# Tuning a minibinder against a Cytophagales protein-tyrosine-phosphatase

A tryptophan on a helix near the target's N-terminus is the landmark of this binding site, with phenylalanines close by and charged loops farther off. The target is a protein-tyrosine-phosphatase from Cytophagales, possibly a single domain of it, and the binder is an 88-residue minibinder that meets it with two helices. Every structure and outcome here is computed, so however believable an effect looks, it has not been measured.

Target sequence: MNAWERFKKRFIPTSGNDLGSVEEACFWKVDMHSHLLPAVDDGVKDPEQTLTCLRQMMGWGIERIITTPHVSRDWYPNSSTVLREGQAQLQALADANDLPIQIDVAAEYMLDEFFPDLLNTDDLLTFGTERYLLVETGWAAAPQQLEDILFRIQTRGYTPVLAHPERYTYYHGDDASLARIRDVGCLFQLNWLSLTGRYGNKVRSQAQRILKNNWVDFIGSDLHRPEDLPALGSLFSLSDYDLLRSQPLRNASLLIP

Starting binder: SLEKNLKMLARLIKYLLRQMKKIFKEIAEAEAYIEKKIKEAESDEDKKKAEEDMKEFKPLKKRIIKRLGRKLKELLERYAETAKELAQ

Predicted complex (target, then binder):
Amino acid sequence: MNAWERFKKRFIPTSGNDLGSVEEACFWKVDMHSHLLPAVDDGVKDPEQTLTCLRQMMGWGIERIITTPHVSRDWYPNSSTVLREGQAQLQALADANDLPIQIDVAAEYMLDEFFPDLLNTDDLLTFGTERYLLVETGWAAAPQQLEDILFRIQTRGYTPVLAHPERYTYYHGDDASLARIRDVGCLFQLNWLSLTGRYGNKVRSQAQRILKNNWVDFIGSDLHRPEDLPALGSLFSLSDYDLLRSQPLRNASLLIP
Amino acid sequence: SLEKNLKMLARLIKYLLRQMKKIFKEIAEAEAYIEKKIKEAESDEDKKKAEEDMKEFKPLKKRIIKRLGRKLKELLERYAETAKELAQ
Repeated sequence: MNAWERFKKRFIPTSGNDLGSVEEACFWKVDMHSHLLPAVDDGVKDPEQTLTCLRQMMGWGIERIITTPHVSRDWYPNSSTVLREGQAQLQALADANDLPIQIDVAAEYMLDEFFPDLLNTDDLLTFGTERYLLVETGWAAAPQQLEDILFRIQTRGYTPVLAHPERYTYYHGDDASLARIRDVGCLFQLNWLSLTGRYGNKVRSQAQRILKNNWVDFIGSDLHRPEDLPALGSLFSLSDYDLLRSQPLRNASLLIP
Repeated sequence: SLEKNLKMLARLIKYLLRQMKKIFKEIAEAEAYIEKKIKEAESDEDKKKAEEDMKEFKPLKKRIIKRLGRKLKELLERYAETAKELAQ
């Protein structure tokens, strides 16, 4: 491959290993939703996969990653203690590989029937000084008492952030329900991949409605594996990417002061 | 802490400078290749194709350099501001 073809492959936005989008790729500087702790959930399997993801995220301008393994009693029974230990291991891995990226670990909590007991421990992993708590609901249906759960989260001193509201089919075309969730005090984290079409046209359309409403408090990659990186990179050439600049993004507030 | 942030910014600046050096080398190699193809073109068709490649290349080069410069300026300004706050 000649030097011009290598240059185009490297610097012209396509699906893939595009480092040429360095300047404005992740202008939000902090990614707060990913699965980069090896072997604790359905994300990366080993440290080399983590390093591959970190290098690309840094190439896009990310300065800090708050990785958020799944936590649920029956599927991903990860304790806060184990996840805190994982944070130190990941930071040491990045440092040993000369990657000057800050790595923290929080969690993505399933709002299932066991979550209230977990909430009562007062030992949930958060990010930011506002104690943001990333939560998700089941794919089949939202919990019937979602607003009550969100209220209880707040009375415990946490700030709830609903992961990828655009991905739940039971909210598609139901912006009124999403508005009520926000009225309770819950913030939204839009999945980066949703805008790329990775999850299909209905998810993308819902993501676009969330953008139109200016409801994006966080943009998160939901990065699970190196194979996701090409799709993530395709965002930077989309017109919807420009709309992220007008959103009330809180990502940059998560940088160490 | 401000001290920790200052150290991290210094590391980010060093990292960016290393990436810029690599990227500038790649830019120079691509430009030299296209220039060679223009000089050595044996037909008007080959020369026109290489000139079209240069027309595509030059805006990309300019954009990449401008964007790297903006990122470096941003990091240097944040470093200076953090150092100023630490001194207070």

Each step makes one or more swaps in the baseline, the best design so far, and is judged against it.

## 1. Positions 75 and 78

The swaps p.Leu75Glu and p.Arg78Trp both fall in the binder's second helix. Leu75 only grazes the target's Glu63, while Arg78 forms a salt bridge with it and lies near the target's Lys29.

Predicted affinity is far lower, and the baseline stays. The model finds no reliable binding pose. Removing a positive charge and adding a negative one near Glu63 may be the cause, but the two swaps cannot be judged separately.

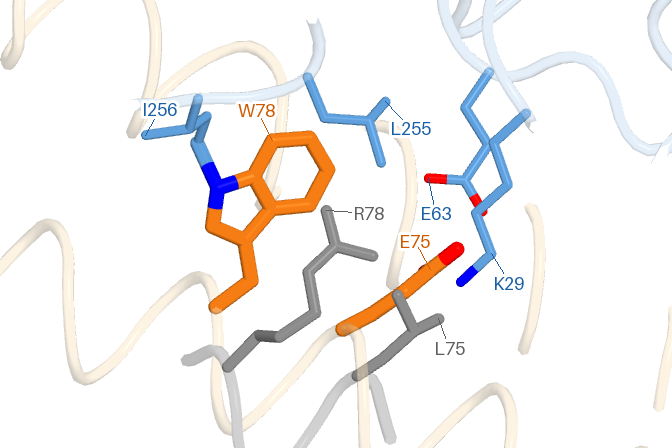
The swaps p.Leu75Glu and p.Arg78Trp with target Lys29 and Glu63, showing old side chains in gray, new ones in orange and target residues in blue. Each close-up shows one of several predicted models, with close polar atoms joined by dashes; the text counts only contacts that most of the models share.

## 2. Position 53

In the second helix, p.Asp53Asn replaces an aspartate that hydrogen-bonds to the target's Trp4 and rests against it.

Computed binding is essentially unchanged, and the swap is not kept. Asn53 makes the same contacts, which suggests that a small hydrogen-bonding group serves here with or without a charge.

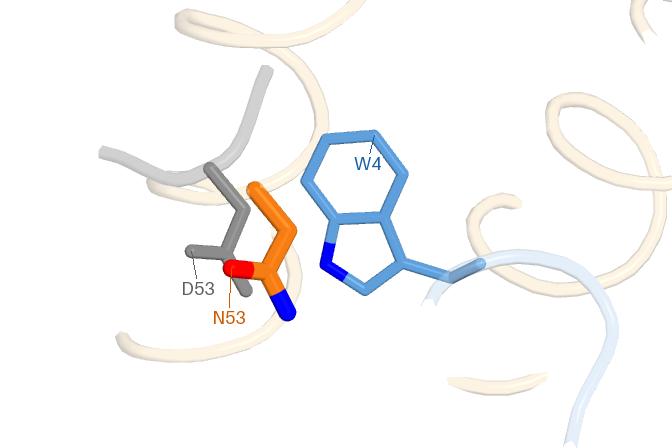
The swap p.Asp53Asn beside target Trp4.

## 3. Position 29

The swap p.Glu29Arg reverses a charge in the first helix, where the glutamate brushes the target's Ala3 and Arg6.

The variant draws level in the prediction, so Glu29 remains. Arg29 has only a faint contact with Ala3. The position probably sits too near the rim for its charge to matter much.

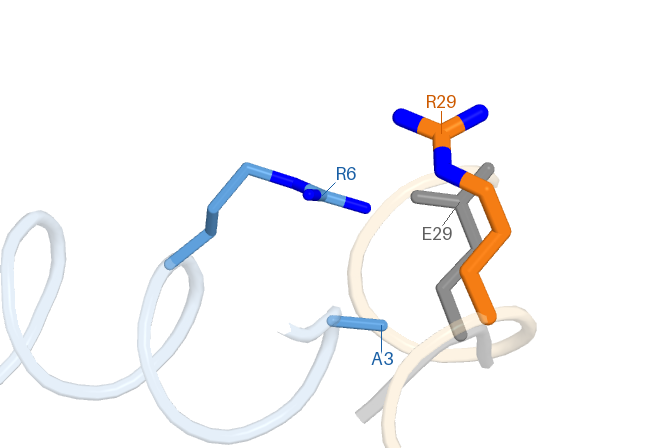
The swap p.Glu29Arg with target Ala3 and Arg6.

## 4. Position 78

Here p.Arg78Asp alone replaces the binder arginine that pairs with the target's Glu63.

By the model, this design is much less likely to bind, and it is dropped. Again no trustworthy pose emerges. Aspartate could in principle suit the target's nearby Lys29, but it cannot pair with Glu63 and may repel it. Both variants lacking Arg78 fare badly, which points to that salt bridge as an anchor.

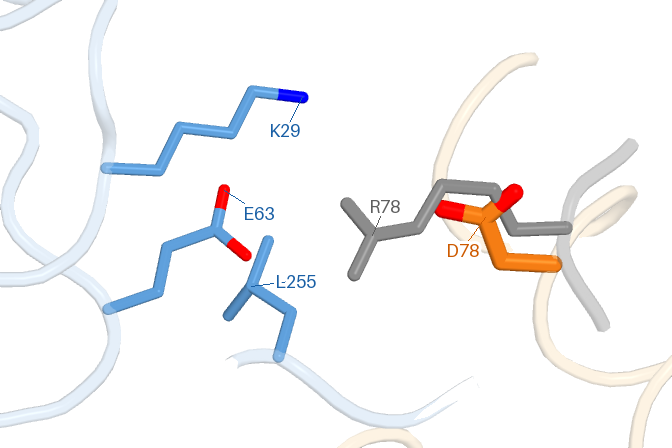
The swap p.Arg78Asp with target Lys29 and Glu63.

## 5. Positions 18 and 33

The first helix receives p.Arg18Asn and p.Tyr33Ser. Arg18 skims the target's Asp98. Tyr33 lies against the target's Asn2 and Trp4 and hydrogen-bonds to Asn2.

Predicted affinity holds about steady, and neither swap is kept. Asn18 makes no lasting contact, and Ser33 only brushes Asn2, Ala3 and Trp4. Tyrosine's contacts seem dispensable in this pairing, perhaps because other binder residues still surround Trp4.

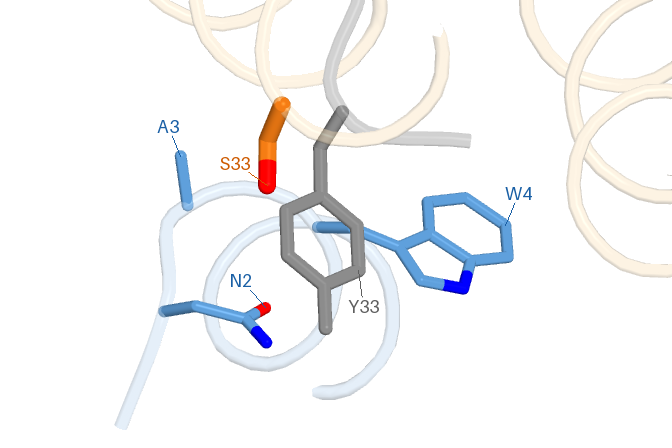
The swap p.Tyr33Ser with target Asn2, Ala3 and Trp4.

## 6. Positions 18 and 67

This step combines p.Arg18Gln, at the edge near the target's Asp98, with p.Arg67Lys in the second helix. Arg67 lies along the target's Glu23 and Glu24 and forms salt bridges with both.

The prediction shows a tie, leaving the baseline in place. Gln18 has no steady partner, and Lys67 touches the target's Val22 and Glu24 without the salt bridges. Those ion pairs may be worth little, as is common where water competes for exposed charges.

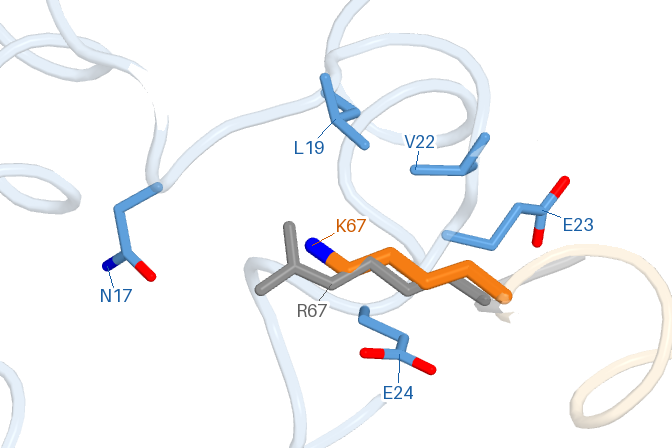
The swap p.Arg67Lys with target Val22, Glu23 and Glu24.

## 7. Positions 5 and 67

The swaps are p.Asn5Tyr and p.Arg67Ala. Asn5, early in the first helix, has no stable contact with the target, while Arg67 pairs with the target's Glu23 and Glu24.

This design comes out ahead in the prediction and becomes the baseline, carrying both swaps forward. Tyr5 packs against the target's Leu255 and Ile256, Ala67 sits against Val22 and Glu23, and the binder's Lys71 now leans on Glu24. The aromatic ring may bury new hydrophobic surface, and alanine may let the helix nestle against the loop. Neither swap is tested alone, so the credit belongs to the pair.

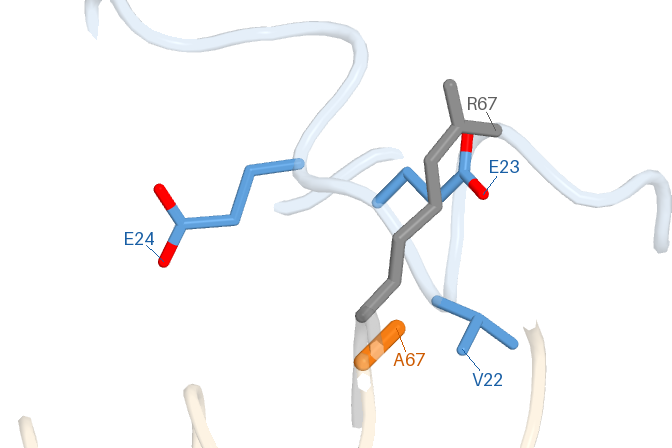
The swap p.Arg67Ala with target Val22, Glu23 and Glu24.

## 8. Position 26

In the first helix, p.Glu26Lys replaces a glutamate that lies against the target's Arg10 and forms a salt bridge with it.

Computed binding goes down, so the swap is set aside. Lys26 puts a positive charge close to Arg10, and the binder's Ile64 loses contact with the target's Leu19. Repulsion between like charges is the likely cause.

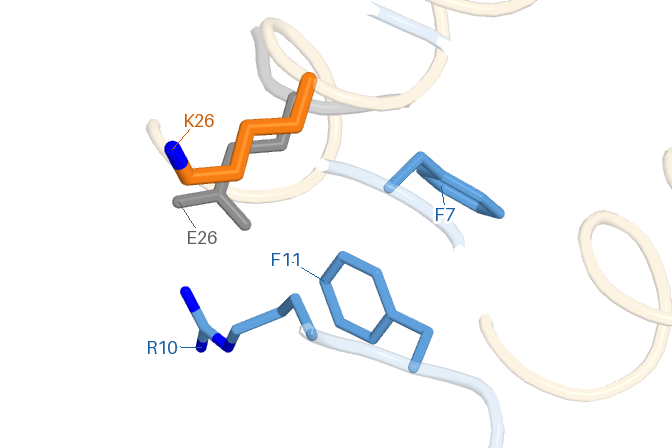
The swap p.Glu26Lys with target Phe7, Arg10 and Phe11.

## 9. Position 33

The swap p.Tyr33Leu removes the binder ring that touches the target's Trp4 and hydrogen-bonds to Asn2.

The variant comes out behind in the prediction, and Tyr33 stays. Leu33 packs on Asn2 and Ala3 instead, while the binder's Ala30 gains contact with Trp4. Farther away, the binder's Leu68 parts from the target's Val22, and its Lys71 from Glu24.

Serine also gave up the ring and the hydrogen bond without a clear penalty, though on an earlier baseline and alongside another swap. Leucine's branched bulk may instead nudge the binder out of position, but the contacts do not settle this.

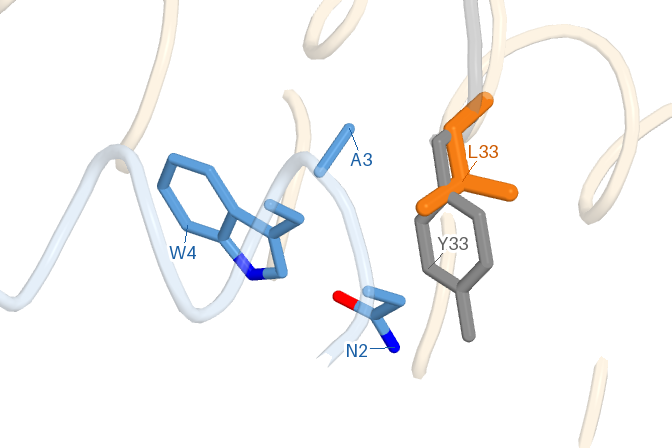
The swap p.Tyr33Leu with target Asn2, Ala3 and Trp4.

## 10. Position 26

With p.Glu26Met, an uncharged, flexible side chain replaces the binder glutamate paired with the target's Arg10.

Predicted affinity is higher, and Met26 joins the baseline. It packs against both Arg10 and the target's Phe11, although the binder's Met8 loses touch with the target's Gln102. Covering the aromatic ring and arginine's nonpolar stem appears to be worth more than the salt bridge. Lysine's result therefore probably reflects its positive charge more than the missing ion pair.

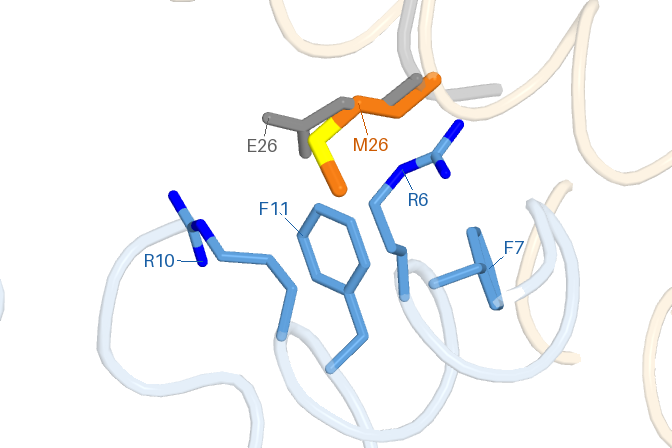
The swap p.Glu26Met with target Arg10 and Phe11.

## 11. Positions 12 and 34

Two first-helix side chains shrink with p.Leu12Ala and p.Ile34Val. Leu12 rests on the target's Glu63 and Pro100, and Ile34 on its Trp4.

The model rates this design less likely to bind, and both swaps are discarded. Val34 still meets Trp4, but Ala12 scarcely reaches Pro100. The binder's Met8 regains Gln102, while its Arg63 loses a salt bridge to the target's Glu23 and its Arg78 stops packing on Lys29. A gap at position 12 is a plausible cause, though valine may contribute.

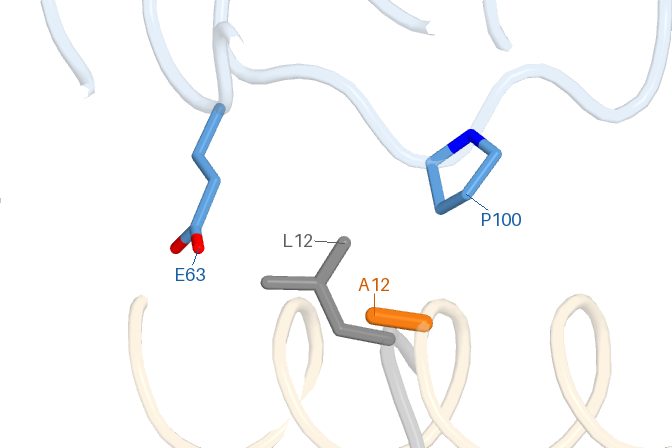
The swap p.Leu12Ala with target Glu63 and Pro100.

## 12. Positions 11 and 12

The swaps p.Arg11Lys and p.Leu12Met alter neighbors in the first helix. Both old residues touch the target's Pro100; Arg11 also forms a salt bridge with Asp95, and Leu12 contacts Glu63.

Computed binding hardly moves, and the baseline stands. Lys11 only grazes Asp95 and Pro100, whereas Met12 preserves leucine's contacts. The binder's Arg78 again stops packing on Lys29, so neither that contact nor the Asp95 bridge seems essential.

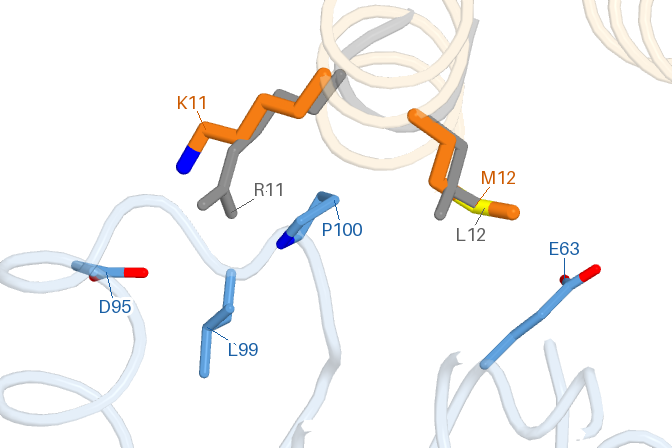
The swaps p.Arg11Lys and p.Leu12Met with target Glu63, Asp95 and Pro100.

## 13. Positions 12 and 85

Here p.Leu12Met accompanies p.Glu85Lys. Leu12 contacts the target's Glu63 and Pro100, while Glu85, late in the second helix, has no steady target partner.

The model finds little difference in affinity, and neither swap is retained. Met12 keeps the same partners, and Lys85 gains none. The binder's Met8 picks up the target's Pro100, Ile101 and Gln102, while Tyr5 slips off Leu255 and Arg78 no longer packs on Lys29. Methionine looks like an even substitute for leucine.

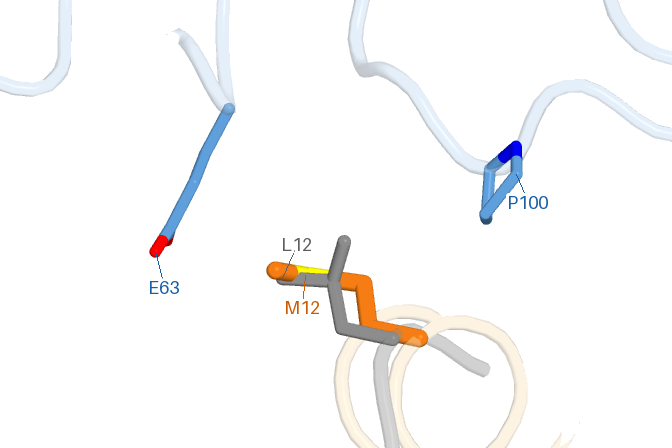
The swap p.Leu12Met with target Glu63 and Pro100.

## 14. Positions 12 and 57

This step pairs p.Leu12Arg with p.Phe57Met. Leu12 lies on the target's Glu63 and Pro100, and Phe57, in the second helix, packs against its Trp4 and Phe7.

Predicted affinity is lower, so the baseline is unchanged. Both new residues keep the old partners, and Arg12 forms no salt bridge with Glu63. The binder's Ile27 gains contact with Phe7, but its Arg63 loses the bridge to Glu23, Arg78 stops packing on Lys29, and Lys71 moves away from that like charge. An unpaired charge at position 12 or the missing ring at 57 could be responsible; the contacts do not tell them apart.

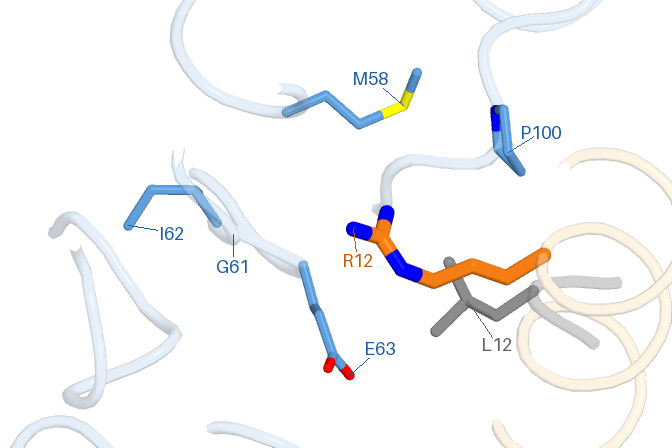
The swap p.Leu12Arg with target Met58, Glu63 and Pro100.

## The resulting design

The best design overall comes from step 10 and carries p.Asn5Tyr, p.Glu26Met and p.Arg67Ala. It comes out ahead of the starting binder in the prediction, and its interface is modelled with confidence.

Final binder: SLEKYLKMLARLIKYLLRQMKKIFKMIAEAEAYIEKKIKEAESDEDKKKAEEDMKEFKPLKKRIIKALGRKLKELLERYAETAKELAQ

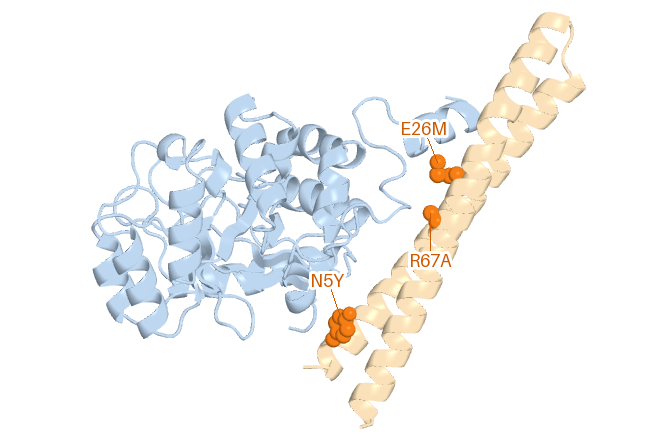
The final complex, with the target in pale blue, the binder in pale orange and side chains that differ from the start as orange spheres.

## What this target wants

The predictions favor nonpolar cover for the target's Trp4, Phe7 and Phe11, supplied by binder residues including Ile23, Ala30, Ile34, Phe57, Leu60 and Ile64. Methionine at binder position 26 extends that cover over Arg10 and Phe11. Position 12 suits leucine or methionine against the target's Pro100. Tyr5 on the target's Leu255 and Ile256 and a small Ala67 against Val22 are favored as a pair.

Among the charges tested, the model most strongly favors keeping the binder's Arg78 opposite the target's Glu63. Binder positions 11, 18, 29, 53 and 85 tolerate the swaps tried. The predictions argue against aspartate at 78, lysine at 26 and leucine at 33. They also disfavor the pairs Glu75 with Trp78, Ala12 with Val34, and Arg12 with Met57, without showing which member of each is responsible.